# A nanobody against a Nocardia cupin

The nanobody covers a patch of a Nocardia cupin where several strands meet a short helix and neighboring loops. The surface mixes hydrophobic side chains with histidines, arginines and acidic residues. All structures and binding effects described here are computed, and none has been measured.

Target sequence: MSQTPIDLFDSGLHFRPDGNVRAGERRMSTGSDGWQLATFHVETNADVHADHWEVHPSSEEAVCCLSGAMRLYLRPEHPGDDETMVHLTSGTAYVVPRGRWHRIELDQPSDIMSIGLRGGTRREPVARSVAE

Starting nanobody: EVQLVESGGGLVQPGGSLRLSCAASGRTFILYNVGWFRQAPGQEREFVALIKLKKGKTDYSDSAKGRFTISRDNAKNTVYLQMNSLKPEDTGVYFCAAEEQISTGDDYWGQGTQVTVSS

Backbone model:
Amino acid sequence: MSQTPIDLFDSGLHFRPDGNVRAGERRMSTGSDGWQLATFHVETNADVHADHWEVHPSSEEAVCCLSGAMRLYLRPEHPGDDETMVHLTSGTAYVVPRGRWHRIELDQPSDIMSIGLRGGTRREPVARSVAE
Amino acid sequence: EVQLVESGGGLVQPGGSLRLSCAASGRTFILYNVGWFRQAPGQEREFVALIKLKKGKTDYSDSAKGRFTISRDNAKNTVYLQMNSLKPEDTGVYFCAAEEQISTGDDYWGQGTQVTVSS
Repeated sequence: MSQTPIDLFDSGLHFRPDGNVRAGERRMSTGSDGWQLATFHVETNADVHADHWEVHPSSEEAVCCLSGAMRLYLRPEHPGDDETMVHLTSGTAYVVPRGRWHRIELDQPSDIMSIGLRGGTRREPVARSVAE
Repeated sequence: EVQLVESGGGLVQPGGSLRLSCAASGRTFILYNVGWFRQAPGQEREFVALIKLKKGKTDYSDSAKGRFTISRDNAKNTVYLQMNSLKPEDTGVYFCAAEEQISTGDDYWGQGTQVTVSS
């Protein structure tokens, strides 16, 4: 049994396929260590890359608000579709479907917990409108 | 956006030393940590060492502990891997990788530098 609690803002947890759970680096692993839980303290929209869309092709992602408040946006799948927005406050989570582009904007400083499989994450800048 | 360039690889005899450099350019102020990974032919890429850029905390693989040291020169946006007591099993391509503060999955990777340990 563990003698010392794991600091989730310093280490991530890896839920390995063999059923073991290990603390380790949050996400620079190149091997499959299973699902990863990572926790981030964020203060500003720059901290959450609010100017970029992000997509995770390997799994769904649970985005959890542990404290604070934020808005999670799903990018329209086709031109002309409406943008989806989900408001997350302390104690709530949203499960982002596999392959859906999403981004976050903060309403206040927050603690975010992310759970997903590593691998293949891509980012794209939020496109400037033609009128710009 | 961020580019990483490794240097310092080469051929060295067992027991020898090398220092690898990873120079970062671009929007480097967004980086959270930098690490080194290595890949031998026919093998998966494996973790070697990591340094968290804001606080300087380091982490090492079991094979690297006691022999390798990761460090950073903040003024030069460069991370170093000092490799001592090199063994033939350390042979491989060494990649620098960097993580942004909030991101999952692949971030930034260099092209790699070859390290060969043989007599």

Residues are numbered sequentially along each chain, without an antibody numbering scheme. Each step makes mutations in the incumbent, the best nanobody so far, and is compared with it.

## CDR3 and the target's strands

The first step, Q101R with T104Y, is expected to make little difference to binding. Both original CDR3 residues only graze the target. The arginine forms a salt bridge with target D47 and the tyrosine rests against target F40 and I112, but these contacts bring no net gain, so the starting design stays.

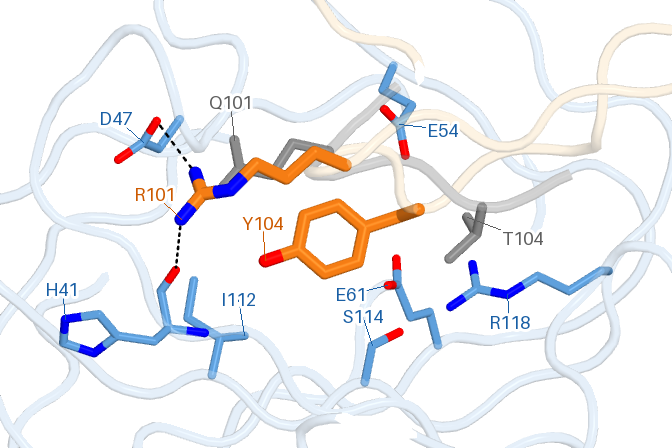
T104Y and Q101R near target D47, I112 and S114, with old side chains gray, new ones orange and target residues blue. In every panel, a dashed line is a polar contact in that particular model; the text follows the consensus of the predictions, so the two can differ.

Combining E100Q, I102V, G105P and D107M is expected to hurt. The variant cannot be placed reliably on the target. Glutamine gives up the charge that pairs E100 with target R123, and proline lacks the backbone NH that G105 may use to bond with target R118; either could matter.

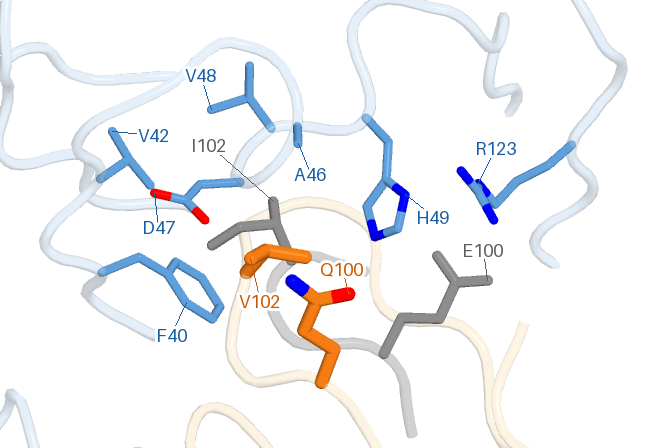
I102V and E100Q beside target F40, V48, H49 and R123.

With S103Y and Y108D, predicted binding stays about level, and the incumbent remains. Both original residues lie lightly against target R123. The variant's placement is uncertain, so contacts cannot explain the tie.

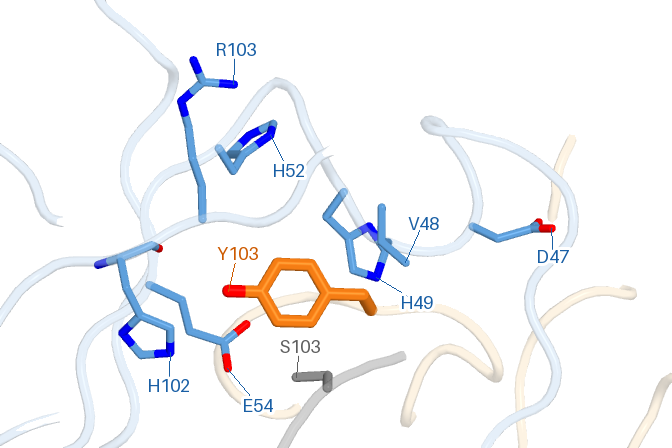
S103Y near target H49, H52 and E54, with the variant laid onto the earlier design's pose.

Q101L and T104W together are expected to help, and become part of the incumbent. Leucine lies against target D47. Where threonine made only glancing contact, tryptophan packs among target Q36, H56, E61, I115 and R118 and hydrogen-bonds to S114. Binder F29 also gains contact with target H49, H52 and R123. The large indole plausibly fills empty space, though the two mutations share the credit.

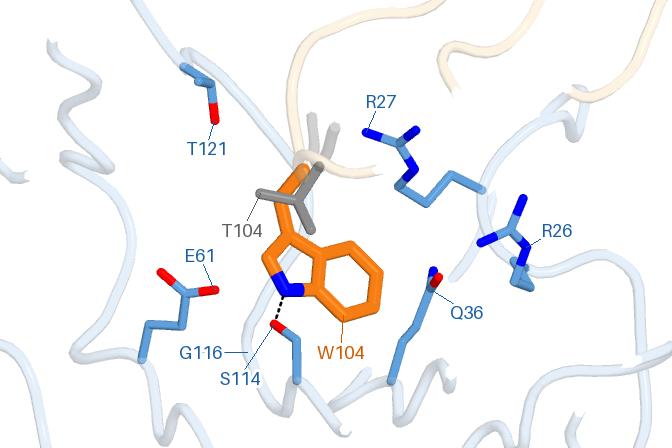
T104W among target Q36, E61, S114 and T121.

Next come K52R and I102V, with no appreciable effect expected; neither is kept. Arginine loses the lysine's salt bridge and hydrogen bond to target D10. Valine holds on to target F40 and V48 but lets go of H49 and I112. A new backbone bond from binder E100 to target R26 may compensate.

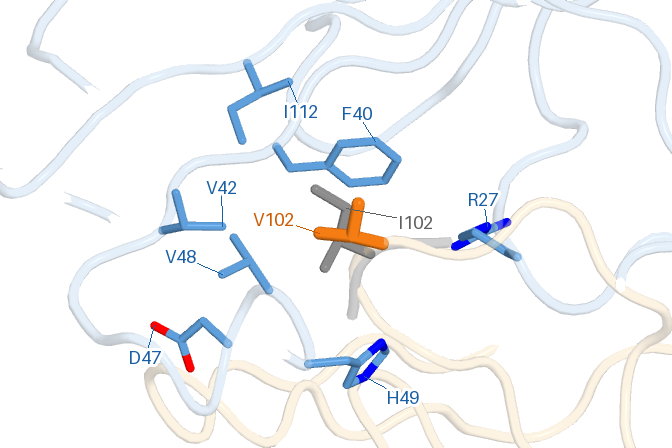
I102V beside target F40, V48, H49 and I112.

The pair G105A and D107P is expected to help, and is carried forward. Alanine, like the glycine, hardly meets the target. Proline trades a salt bridge with target R118 for packing against it, and keeps contact with target M28. Binder L101 now reaches target F40. Both mutations restrict the backbone, so they may hold CDR3 in a useful shape.

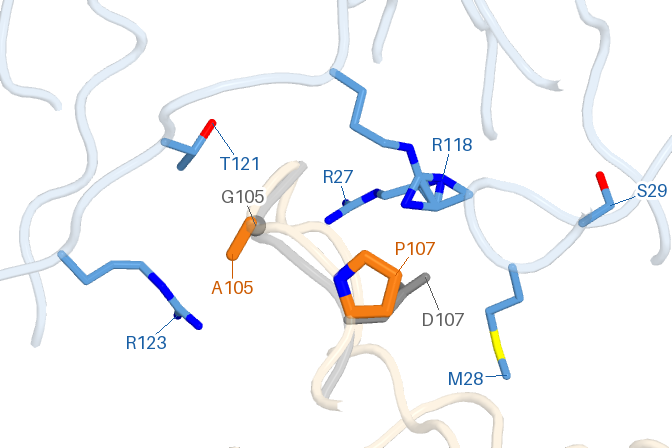
D107P and G105A near target M28, R118, T121 and R123.

## CDR1, CDR2 and their CDR3 neighbors

G35M with W104Y is expected to hurt, and is dropped. The binder shifts: tyrosine sits against target M28, H49 and R123, away from the tryptophan's site by H56, E61 and S114. Methionine finds no lasting contact, and binder F37 and L50 lose target M28. Either the smaller ring or the added bulk at 35 could cause the move.

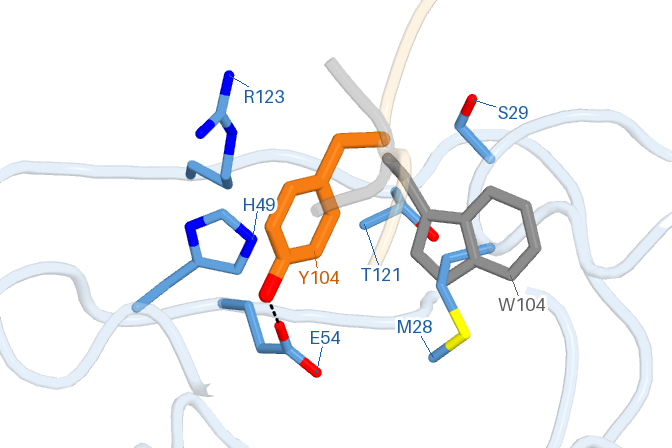
W104Y near target M28, H49, E54 and R123, with the old binder laid onto the new pose.

Binding is also expected to suffer from R27I and L50V, so the incumbent stands. Binder position 27 has no stable contact before or after. L50 lies against target E25 and M28, which the shorter valine does not reach, making it the likelier cause.

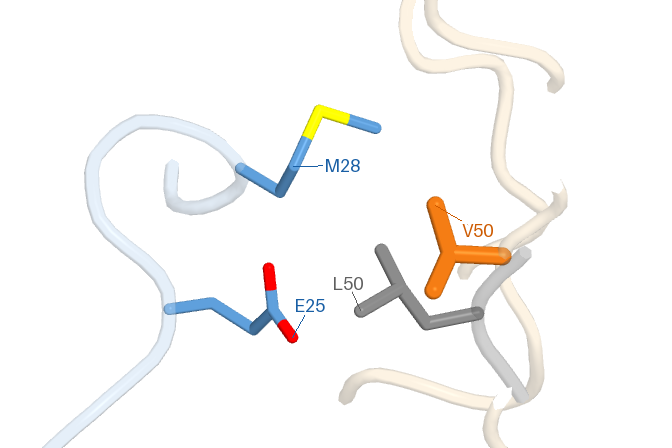
L50V beside target E25 and M28.

The step to F29Y and I102D is expected to hurt and is not kept. Tyrosine leaves the phenylalanine's place on target H49, H52 and R123 for A46 and D51. Aspartate gives up isoleucine's hydrophobic contacts with target F40, V48 and I112 and brings a negative charge close to target E54, probably a repulsive pairing.

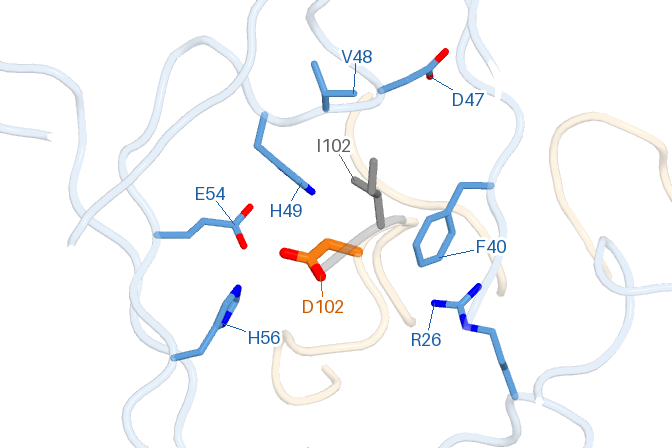
I102D near target F40, V48 and E54.

L50P, K52Y, L101D and P107R are together expected to hurt badly, and are discarded. No dependable binding position emerges. The original residues pack against target M28 and F40, and K52 forms salt bridges with target D10 and E25. The new aspartate and arginine could also face like charges at target D47 and R118, but the causes cannot be separated.

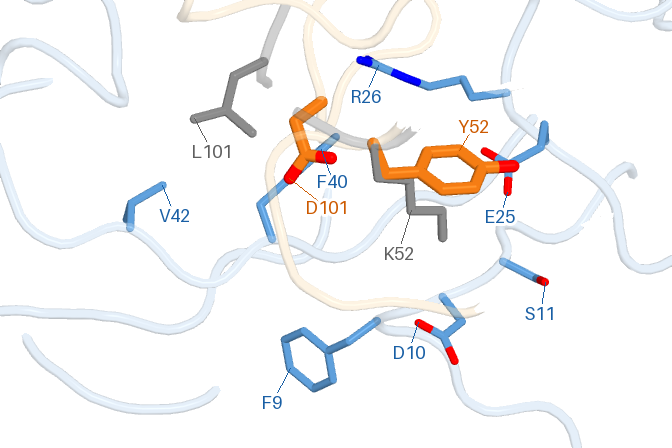
K52Y and L101D near target D10, E25 and F40, with the variant laid onto the earlier design's pose.

## Around target F40 and E54

For E99D with I102V, the expected effect is about neutral, leaving the incumbent in place. Aspartate retains the glutamate's contact with target M28 and adds salt bridges to target R26 and R118. Valine again falls short of target I112, and binder R27 comes near the like-charged target R123. Gains and losses may cancel.

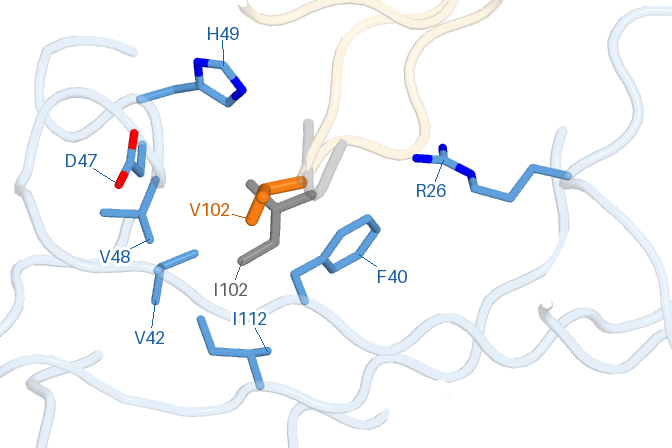
I102V beside target F40, V48 and I112.

I102W and D106Y are expected to do heavy damage, and neither is retained. The variant has no convincing placement. D106 only skims the target loop from R118 to G120, whereas I102 nestles among target F40, V48 and I112, where tryptophan may be too large.

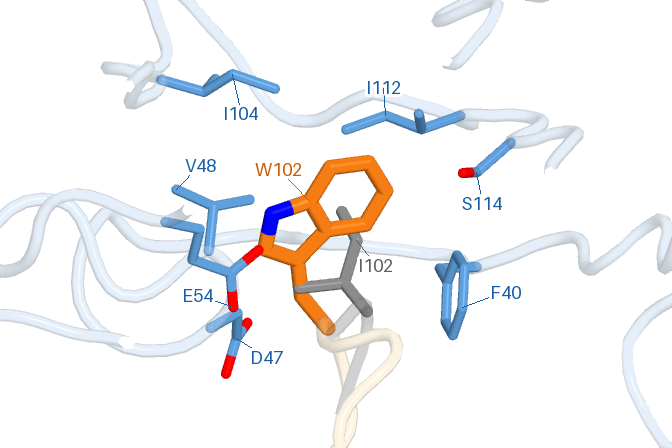
I102W among target F40, V48, E54 and I112.

The combination of I30F, S103L, W104Y and P107K is expected to hurt severely and is set aside. Its position on the target is unresolved. It replaces residues that pack on target A46 and M28, removes the serine hydroxyl that bonds to target E54, and swaps out the tryptophan. Any of these could contribute.

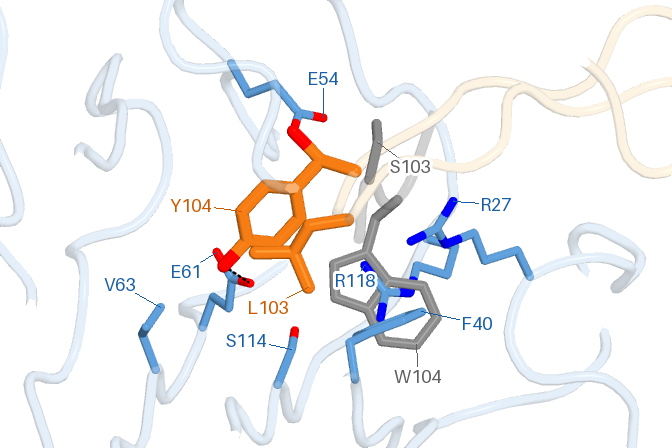
W104Y and S103L near target F40, E54, E61 and S114.

## The charged rim

N33V, G35A, K54R and E99D are expected to help greatly, and all enter the incumbent. D99 exchanges the glutamate's packing on target M28 for salt bridges with target R26 and R118. R54 keeps the lysine's salt bridge to target D47 and adds a hydrogen bond to the backbone of target H41. V33 and A35 have only slight contact with target M28. Since E99D made the same bridges alongside I102V without a net gain, the benefit may depend on the combination.

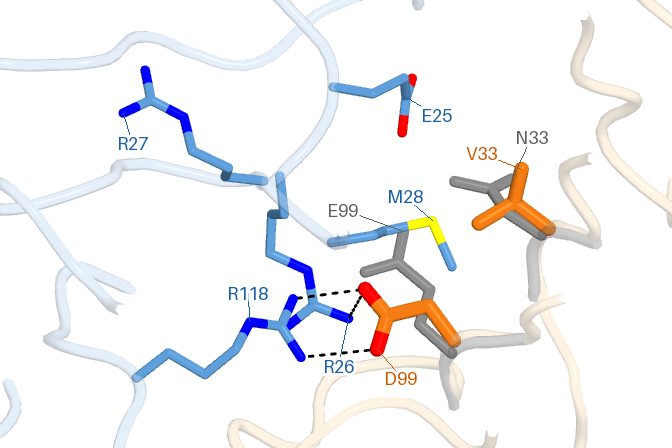
E99D and N33V near target R26, M28 and R118.

A large loss is expected from L50Q, D99N, I102R and S103P, which are not adopted. The binder moves, and its F29 leaves target H49, H52 and R123. Neutral asparagine loses the aspartate's salt bridges, and proline loses the serine's bond to target E54. Arginine pairs with that glutamate but sits near the positive target R123. Glutamine's new bonds to the target backbone at R26 and M28 apparently cannot make up the difference.

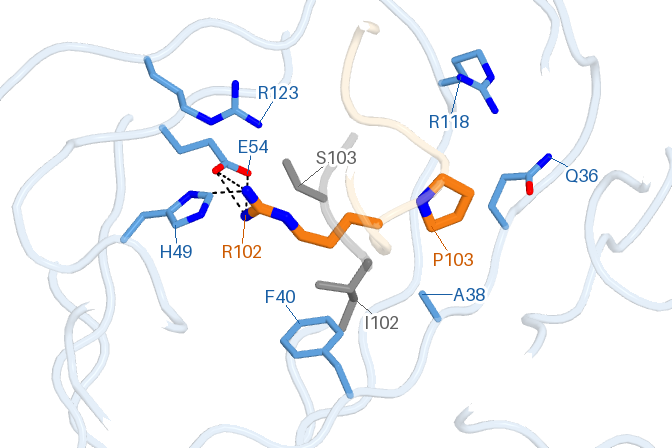
I102R and S103P near target F40, E54, R118 and R123, with the old binder laid onto the new pose.

I30P with D106L is expected to hurt substantially, so the incumbent holds. Proline keeps isoleucine's contact with target A46 but loses D47, while leucine packs on target R118 and G119, which aspartate only brushed. Binder W104 loses its backbone bond to target E54. These modest changes do not readily explain so large a drop.

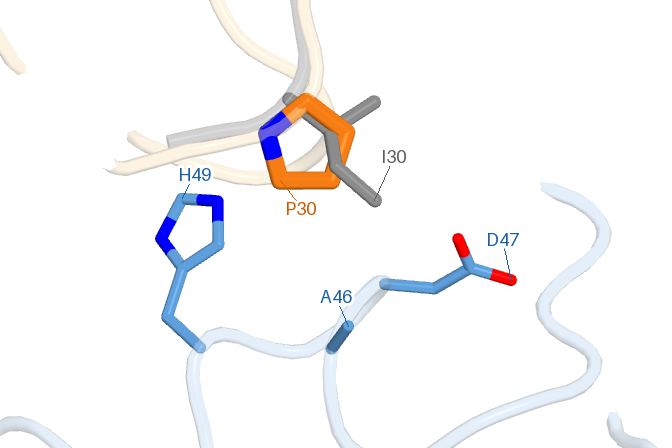
I30P beside target A46, D47 and H49.

## What the cupin surface wants

The best design carries N33V, G35A, K54R, E99D, Q101L, T104W, G105A and D107P. It is predicted to bind far better than the start, with moderate confidence in the modelled interface.

Final nanobody: EVQLVESGGGLVQPGGSLRLSCAASGRTFILYVVAWFRQAPGQEREFVALIKLRKGKTDYSDSAKGRFTISRDNAKNTVYLQMNSLKPEDTGVYFCAADELISWADPYWGQGTQVTVSS

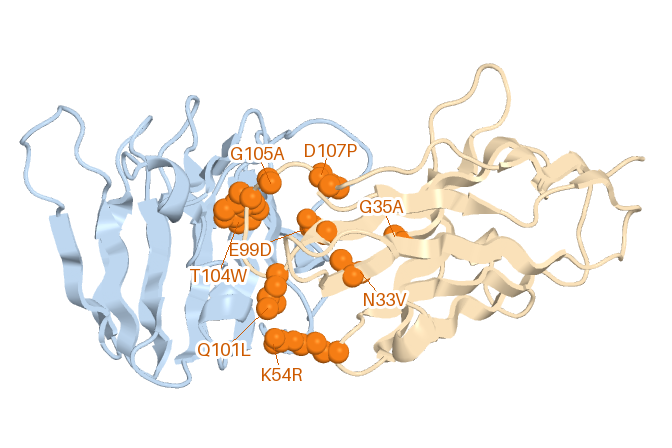
The whole final complex, with the target pale blue, the binder pale orange and side chains that differ from the start as orange spheres.

The predictions favor a CDR3 anchored by tryptophan at 104, against target H56, E61 and S114. They favor leucine at 101 and a medium-sized hydrophobic residue at 102, over target F40 and V48; isoleucine fits there and valine seems tolerated. Alanine at 105 and proline at 107 may steady the loop, while S103 offers a hydroxyl to target E54.

Around this core, the favored charges complement the target: binder D99 meets R26 and R118, binder E100 meets R123, binder K52 and K57 face the acidic D10 and E25 patch, and binder R54 meets D47. Binder F29, I30 and L50 supply packing at the edges.

The predictions argue against charge or great bulk at 102, tyrosine in place of W104, a shorter residue at 50, proline at 30 and neutralizing 99 or 100. Each of these was tried alongside other mutations, so the warnings are inferences about individual positions.